A phenylalanine just past the N-terminus of the target, a DUF5675 family protein from Fibrobacter, offers a binder an aromatic ring to gather around. The site runs from this ring across neighboring loops and strands and along the end of a helix. The starting design is a 63-residue minibinder with three helices.

Target sequence: MKFKRIHINIERKIFLPDRTIGWMKISREYLDTDLKTWRSREYDPQGHFVCYTMEPTVRTGPKVPGKTAIPAGTYQCIITHSKRFQRPLPLILNVPGFAGVRIHGGNRPEDTQGCILAAFKHDEKSNIIYQNATSKVIEYMTEDYNEATLTIINKR

Starting binder sequence: MTLEEIARLLEREGFDPAIYRGQQKARRELVRLIQAGDVEAAEKAYRRLKRENEKFRAWLAKQ

Here is the predicted structure of the unmutated complex.
């Protein structure tokens, strides 16, 4: 039996006036039948690198709709069907002051609309991301059941 | 969100809420059985969880 739960960890690393670029790491915790506790097998507690992320800029002042990164913290995340994108996408639940925040594909700040973009590649000169990673994130999130935790940390 | 809130959200999106409820029930039962040391029942609950998850993944593939 290899029953596990999934943790998605976004480490925000590049903070720009119109975008925030981060690293998404994913860890698996397995329920240890002998110790009756959750255990990780990851070398890094945050998990292994999966993809880059792009969000709107992080603000310390008032929210600007569609142009503000969600608060750092821990969220419940599930897969639901997006009418906007006509496909299943991760939905981040119970974000204070935000609704409909998802993980989806995109390359540029204007593609975020308040959401989190996921891509396998990052161009360090332009700070554009590319090669949509959303399907891979969904694969992780649904390995045993439809739920993961999402933790977002500002790593200035 | 509660289990019922999520089940209703999925129902509005065309996913059978009984499958989601079954998945979550199996997940909670599995954790309880392992913590109680009932390995045989836990293995059975794990197989049920996997079956419900395959239904969900099949639904995802059709979207």
């Amino acid at each position: 039996m290899k029953f596990k739960r999934i943790h998605i960890n976004i480490e925000r690393k590049i903070f720009l006036p119109d975008r925030t670029i981060g690293w998404m790491k994913i860890s698996r915790e397995y329920l240890d039948t002998d110790l009756k506790t959750w255990r990780s097998r990851e070398y890094d507690p945050q998990g292994h690198f999966v993809c880059y992320t792009m969000e709107p800029t992080v603000r310390t002042g008032p929210k600007v709709p569609g142009k503000t990164a969600i608060p750092a913290g821990t969220y419940q995340c599930i897969i639901t069907h997006s009418k906007r994108f006509q496909r299943p996408l991760p939905l981040i639940l119970n974000v204070p002051g935000f609704a409909g925040v998802r993980i989806h594909g995109g390359n540029r700040p204007e593609d975020t609309q308040g959401c989190i973009l996921a891509a396998f590649k990052h161009d360090e000169k332009s700070n554009i991301i590319y090669q949509n990673a959303t399907s891979k994130v969904i694969e992780y999130m649904t390995e045993d059941y439809n739920e993961a935790t999402l933790t977002i940390i500002n790593k200035r | 969100m509660t289990l019922e809130e999520i089940a209703r959200l999925l129902e509005r999106e065309g996913f059978d809420p009984a499958i989601y409820r079954g998945q979550q029930k199996a997940r909670r039962e599995l954790v309880r059985l392992i913590q109680a040391g009932d390995v045989e029942a836990a293995e059975k609950a794990y197989r049920r969880l996997k079956r419900e998850n395959e239904k969900f993944r099949a639904w995802l593939a059709k979207q």

Every structure and outcome here is computed rather than measured, so the effects on binding are predictions that may be mistaken. Each trial makes one or more swaps in the incumbent, the best binder so far, and is ranked against it.

## Trial 1: L49→R

The binder's L49, in helix 3, lies against that ring, target F3. With L49→R the design ranks far lower and has no reliable predicted placement. A long, charged side chain is probably a poor substitute for leucine on this hydrophobic patch.

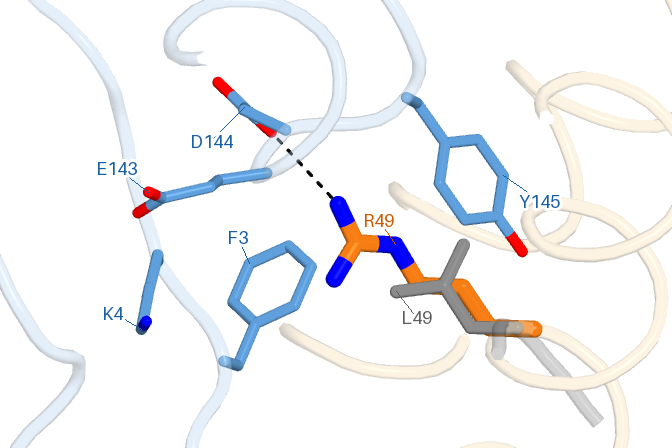
L49→R beside target F3, D144 and Y145, with the old side chain gray, the new one orange and target residues blue. Only one of the repeated predictions is pictured each time, with dashes for its possible hydrogen bonds; some don't hold up in repeat predictions, and the text doesn't count them.

## Trial 2: Q23→G

Binder Q23, in helix 2, only grazes target Y145 and N146. Q23→G ranks far lower, leaving the binding mode uncertain. Such light contacts do not explain the loss, though glycine may loosen the helix.

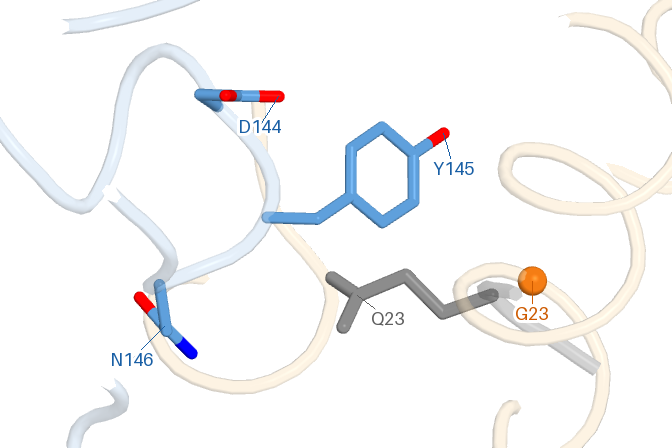
Q23→G near target D144, Y145 and N146.

## Trial 3: Q23→F and R27→L

Q23→F changes the same glutamine, while R27→L replaces an arginine one turn along, which rests on target F3 and Y145. The pair ranks far lower, and no dependable complex emerges. Leucine may lack the reach to cover both rings, but either swap could be responsible.

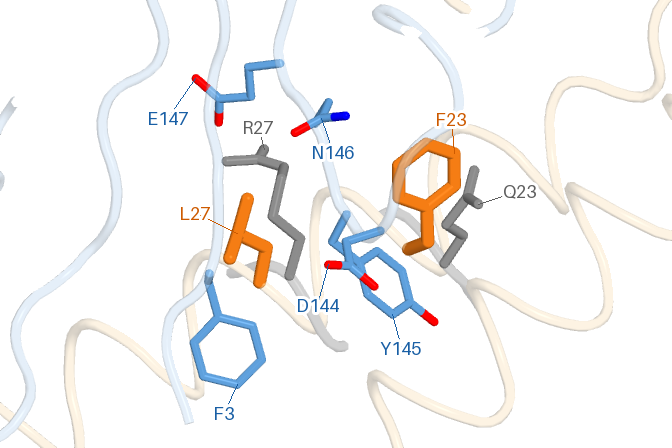
Q23→F and R27→L near target F3, Y145 and N146.

## Trial 4: Q23→A and W59→Y

Q23→A shortens the side chain near target Y145 and N146, and W59→Y shrinks a helix 3 ring that leans on target H81. The result is a far lower rank.

Neither new residue keeps a lasting contact, and the binder shifts. Its L10 and Y20 meet target I78 and its V31 meets F3, but its Y46 leaves target K2 and F3, and its K50 loses a salt bridge to D144. The new contacts apparently fail to repay those losses.

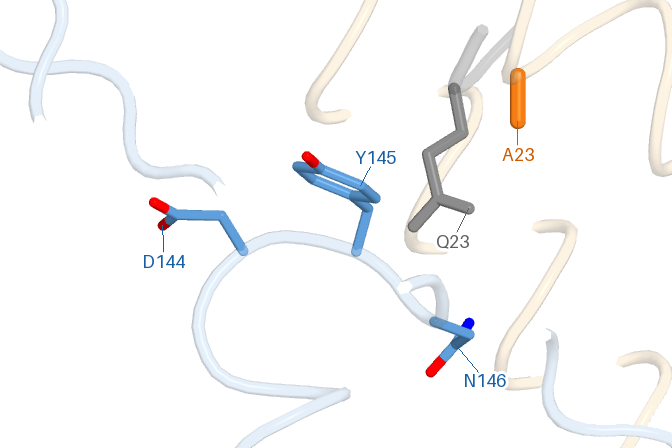
Q23→A beside target D144, Y145 and N146.

## Trial 5: M1→F

The binder's own M1 sits in a loop, touching target L93. M1→F ranks far lower, with no clear position on the target. Both side chains are hydrophobic, so shape may be the problem: methionine can bend where a ring cannot.

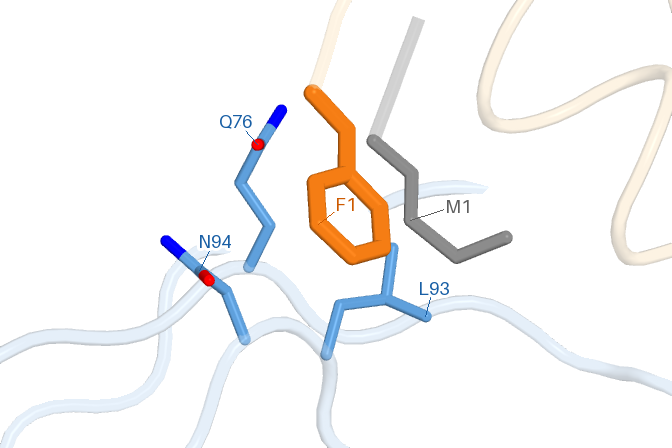
Binder M1→F near target Q76, L93 and N94.

## Trial 6: E13→I

Binder E13, in helix 1, touches target T80 and H81 and hydrogen-bonds to the H81 backbone. After E13→I the design ranks far lower and its placement is unresolved. Isoleucine's side chain cannot make that bond, a likely cause.

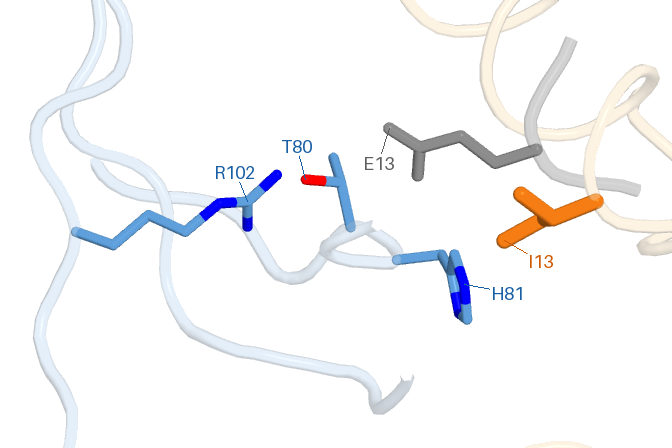
E13→I near target T80, H81 and R102.

## Trial 7: E13→D and I34→W

E13→D shortens the acid beside target T80 and H81. I34→W enlarges a helix 2 residue that touches target M1, L31 and T33. Together they rank higher, and this design becomes the incumbent.

D13 stays against H81, though without the backbone bond in this model. W34 keeps isoleucine's partners and spreads onto target D32, K36 and T37. Binder E43 gains a hydrogen bond to the backbone of target M1, while binder V31 leaves target L31. The broad indole plausibly covers this edge of the site better, but the credit cannot be divided between the swaps.

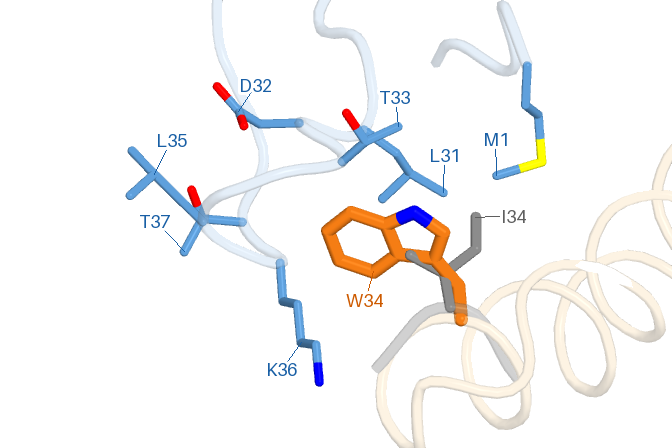
I34→W among target M1, L31, D32, T33, K36 and T37.

## Trial 8: Q23→E

Q23→E puts a charge on the binder position that brushes target Y145 and N146, with little change in shape. It ranks lower.

E23 settles against Y145 and binder Q35 against target K36, but binder E43 and N53 lose hydrogen bonds to the backbones of target M1 and E143. An acid may be unwelcome beside a target loop that already carries E143, D144 and E147, although charge cannot explain the glycine result.

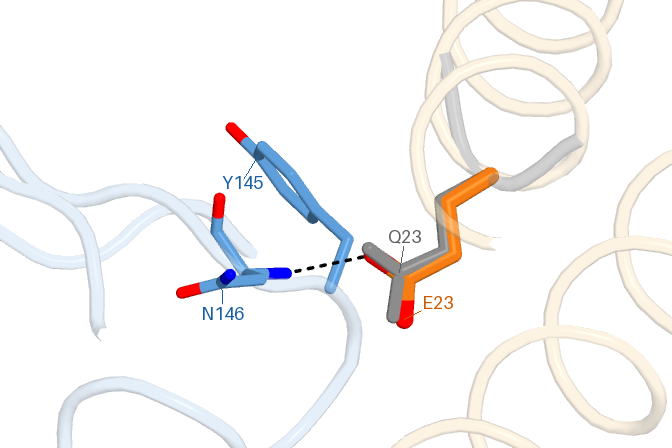
Q23→E beside target Y145 and N146.

## Trial 9: M1→V and Y46→H

M1→V shortens the binder residue on target L93, and Y46→H shrinks a helix 3 ring lying on target M1 and F3. This combination ranks lower.

V1 touches target L93 and N94, while H46 holds only F3. Binder E43 lets go of target M1, and W34 of target D32. Looser packing around the target's N-terminus could contribute, but neither swap is isolated.

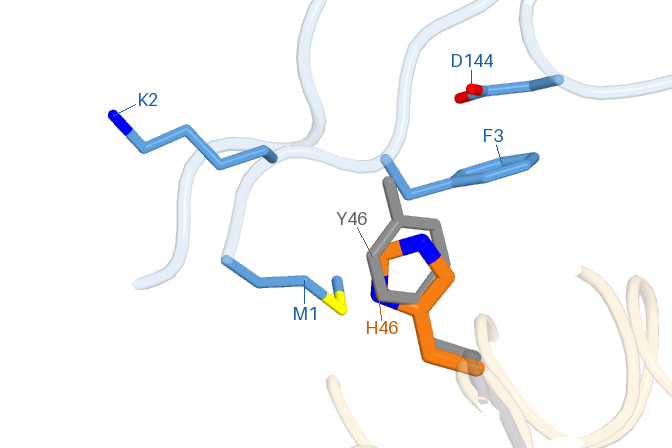
Y46→H beside target M1, K2, F3 and D144.

## Trial 10: R27→L and F56→Y

R27→L replaces the binder arginine on target F3 and Y145. F56→Y adds a hydroxyl to a helix 3 ring nestled among target I79, T142 and N146. The variant ranks far lower, and no trustworthy arrangement is predicted, so contacts cannot show which swap is at fault.

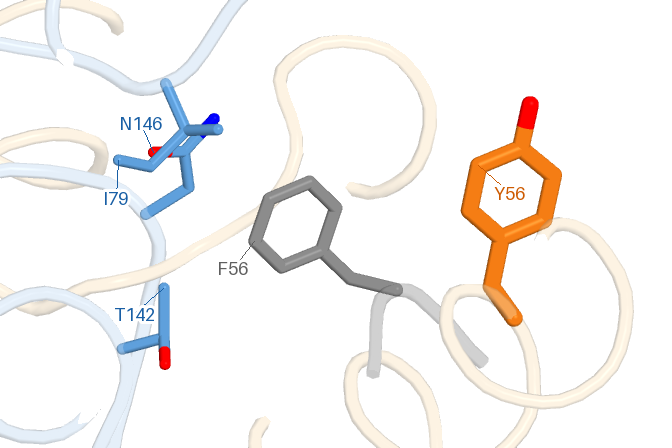
F56→Y, laid onto the earlier design's pose, among target I79, T142 and N146.

## Trial 11: R27→F and W34→I

R27→F offers target F3 and Y145 a ring in place of arginine. W34→I restores the original residue where tryptophan spans target M1, L31 to T33, K36 and T37. The design ranks far lower.

The binder moves: F27 touches F3 but not Y145, I34 lands on target W38, and binder L30 and E43 lose target M1. Helix 2 seems to have lost its register, though the reversal is no clean test of tryptophan because position 27 changes too.

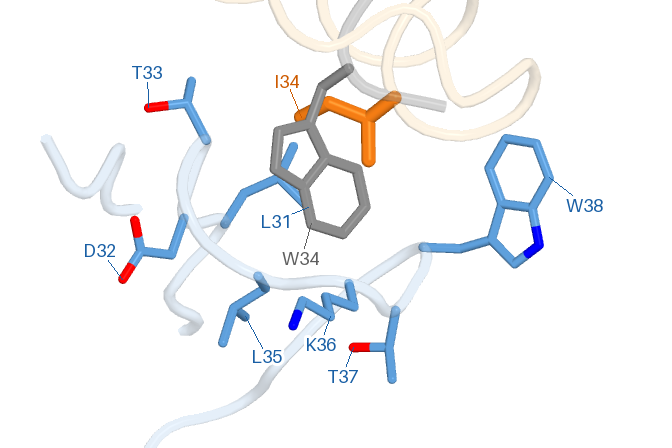
W34→I near target L31, T33, K36 and W38.

## Trial 12: L30→F and E43→K

L30→F enlarges a helix 2 residue touching target M1 and F3. E43→K reverses the charge of the helix 3 residue bonded to the backbone of target M1. A far lower rank follows.

F30 touches F3 and target L31 instead of M1, and K43 finds no lasting partner. Both positions thus give up target M1, which may account for the drop.

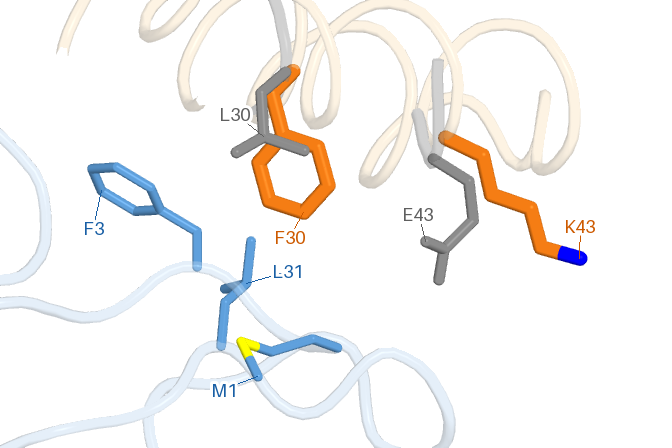
L30→F and E43→K near target M1, F3 and L31.

## Trial 13: F56→Y

F56→Y now comes alone, at the binder ring among target I79, T142 and N146. It ranks far lower, so this swap could suffice to explain trial 10.

Y56 hydrogen-bonds to the I79 backbone and keeps N146, but leaves T142. Farther off, binder E43 and Y46 lose target M1. Making room for the hydroxyl appears to cost more than the new bond returns.

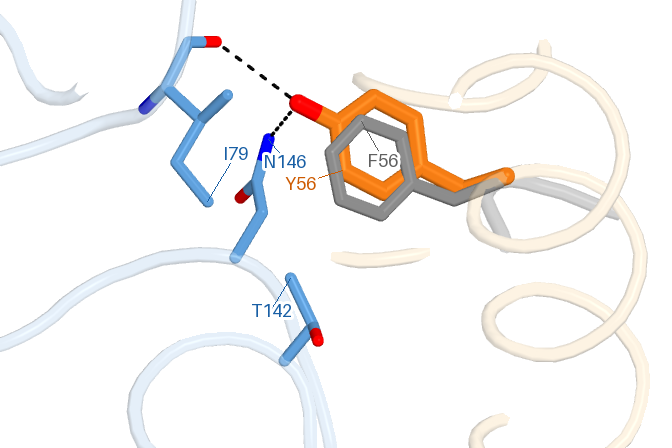
F56→Y among target I79, T142 and N146.

## Trial 14: Q35→T

Binder Q35, in helix 2, makes glancing contact with target K36. Q35→T ranks level with the incumbent and is not kept. Threonine touches K36 just as lightly, suggesting that this rim position contributes little.

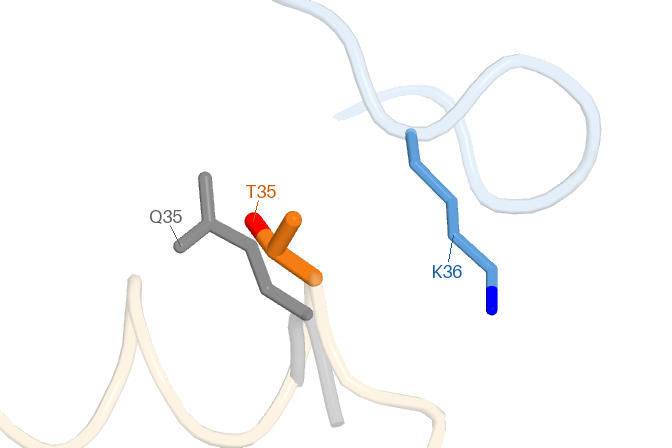
Q35→T beside target K36.

## Trial 15: F15→L

F15 lies in a binder loop after helix 1 and has no persistent contact with the target. F15→L ranks higher and is carried forward in the new incumbent.

L15 makes no lasting contact either, and binder F56 loses its touch on target I79. The contacts do not explain the gain; leucine may alter how the binder's own helices settle together.

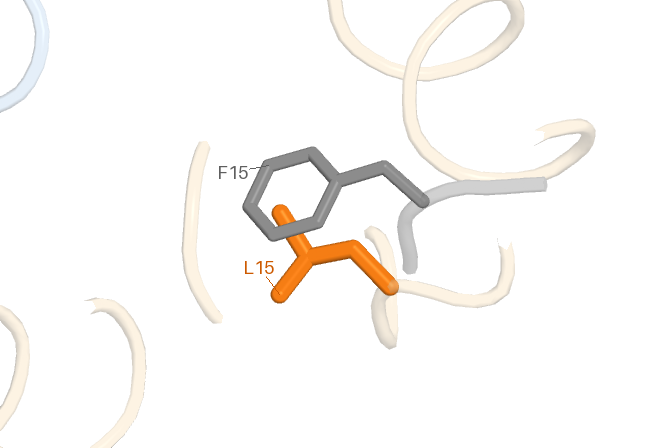
F15→L, with no target residue close enough to be drawn.

## Trial 16: Y46→W

In this incumbent, binder Y46 touches target M1, K2, F3 and D144. Y46→W leaves the rank about unchanged, and tyrosine stays. W46 keeps F3 and D144 but gives up M1 and K2, which suggests that a large ring can serve here without reaching the very tip of the target chain.

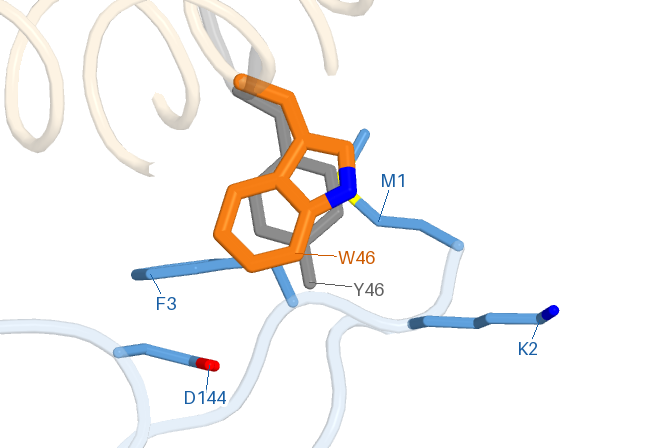
Y46→W beside target M1, K2, F3 and D144.

## Trial 17: Q23→Y and G37→Y

Q23→Y replaces the binder glutamine, now resting on target Y145. G37→Y adds a ring to a binder loop that makes no regular target contact. The pair ranks far lower, with no convincing docked structure. Crowding near Y145 or strain in a turn that needs glycine could each be the cause.

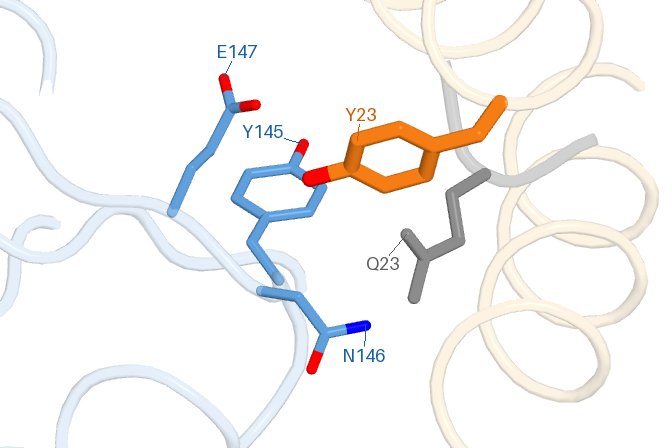
Q23→Y near target Y145, N146 and E147.

## Trial 18: L10→I

Binder L10, in helix 1, lies on target T80. Its isomer, introduced by L10→I, ranks far lower.

I10 touches target I78 instead. Binder D13 gains a hydrogen bond to target T80 and a salt bridge to R102, but binder I6 leaves I78 and L9 leaves T80. Binder M1 now touches target N94 without its former backbone hydrogen bond. Branching closer to the backbone probably reseats helix 1, and the new polar contacts do not compensate.

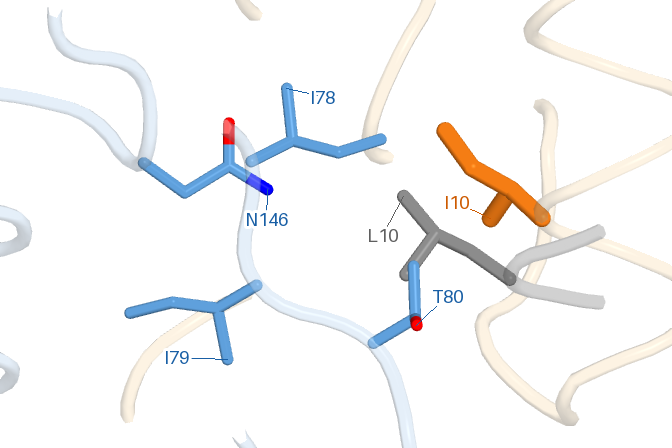
L10→I beside target I78, I79 and T80.

## Trial 19: F56→Y

F56→Y returns in the L15 background, where the binder's phenylalanine touches target T142 and N146. It again ranks far lower. Y56 retains only N146, binder Q23 and L49 lose target Y145, and binder L9 loses T80. As in trial 13, the ring leaves T142 and distant contacts loosen, suggesting a poor fit for the hydroxyl.

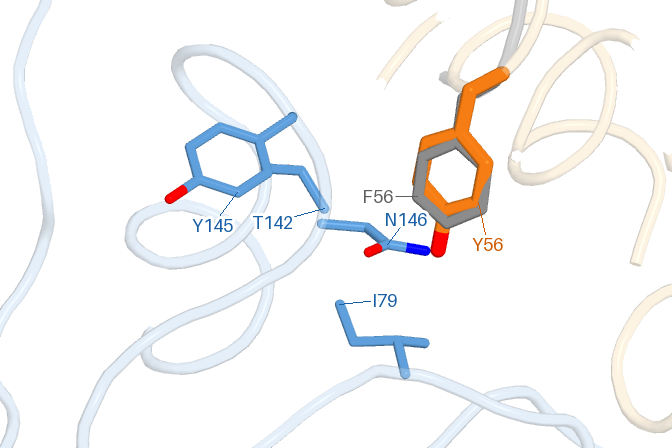
F56→Y near target I79, T142, Y145 and N146.

## What the target favors

The best design overall comes from trial 15 and carries E13→D, F15→L and I34→W. It ranks far higher than the start, and its interface is predicted with confidence.

Final binder sequence: MTLEEIARLLERDGLDPAIYRGQQKARRELVRLWQAGDVEAAEKAYRRLKRENEKFRAWLAKQ

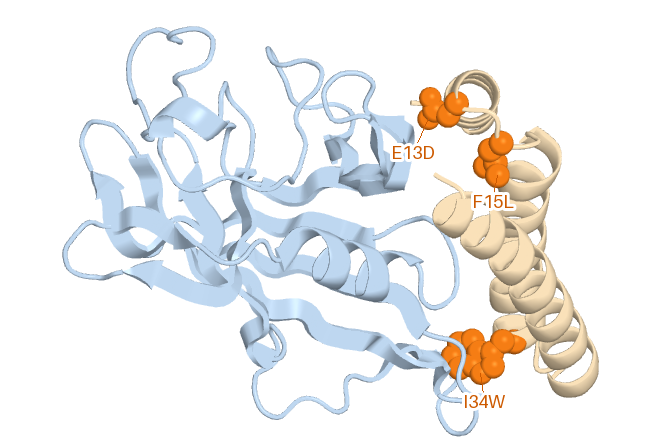
The final complex, with the target pale blue, the binder pale orange and the side chains that differ from the start as orange spheres.

The predictions favor enclosing target F3 with binder leucines at 30 and 49, a large aromatic at 46 and arginine at 27. Binder R27 and L49 also meet target Y145, as does Q23, where no replacement tried matches glutamine. Binder W34 covers target M1 and the edge from L31 to K36, although its benefit is seen only together with D13.

Along the target's T80 strand, the models prefer a flexible methionine at binder position 1 against target L93, leucine at 10 against T80, and an acid at 13 to hydrogen-bond with the H81 backbone. Helix 3 sets an unsubstituted phenylalanine, F56, against target T142 and N146. Binder N53 and R57, never varied, supply hydrogen bonds to the target backbone between T142 and D144. Away from the interface, leucine is favored over phenylalanine at binder position 15.

The predictions argue against arginine at binder position 49, a hydroxyl on the ring at 56, isoleucine at 10 or 13, phenylalanine at 1, and glycine or glutamate at 23. They also counsel against trading established packing for a new hydrogen bond or salt bridge.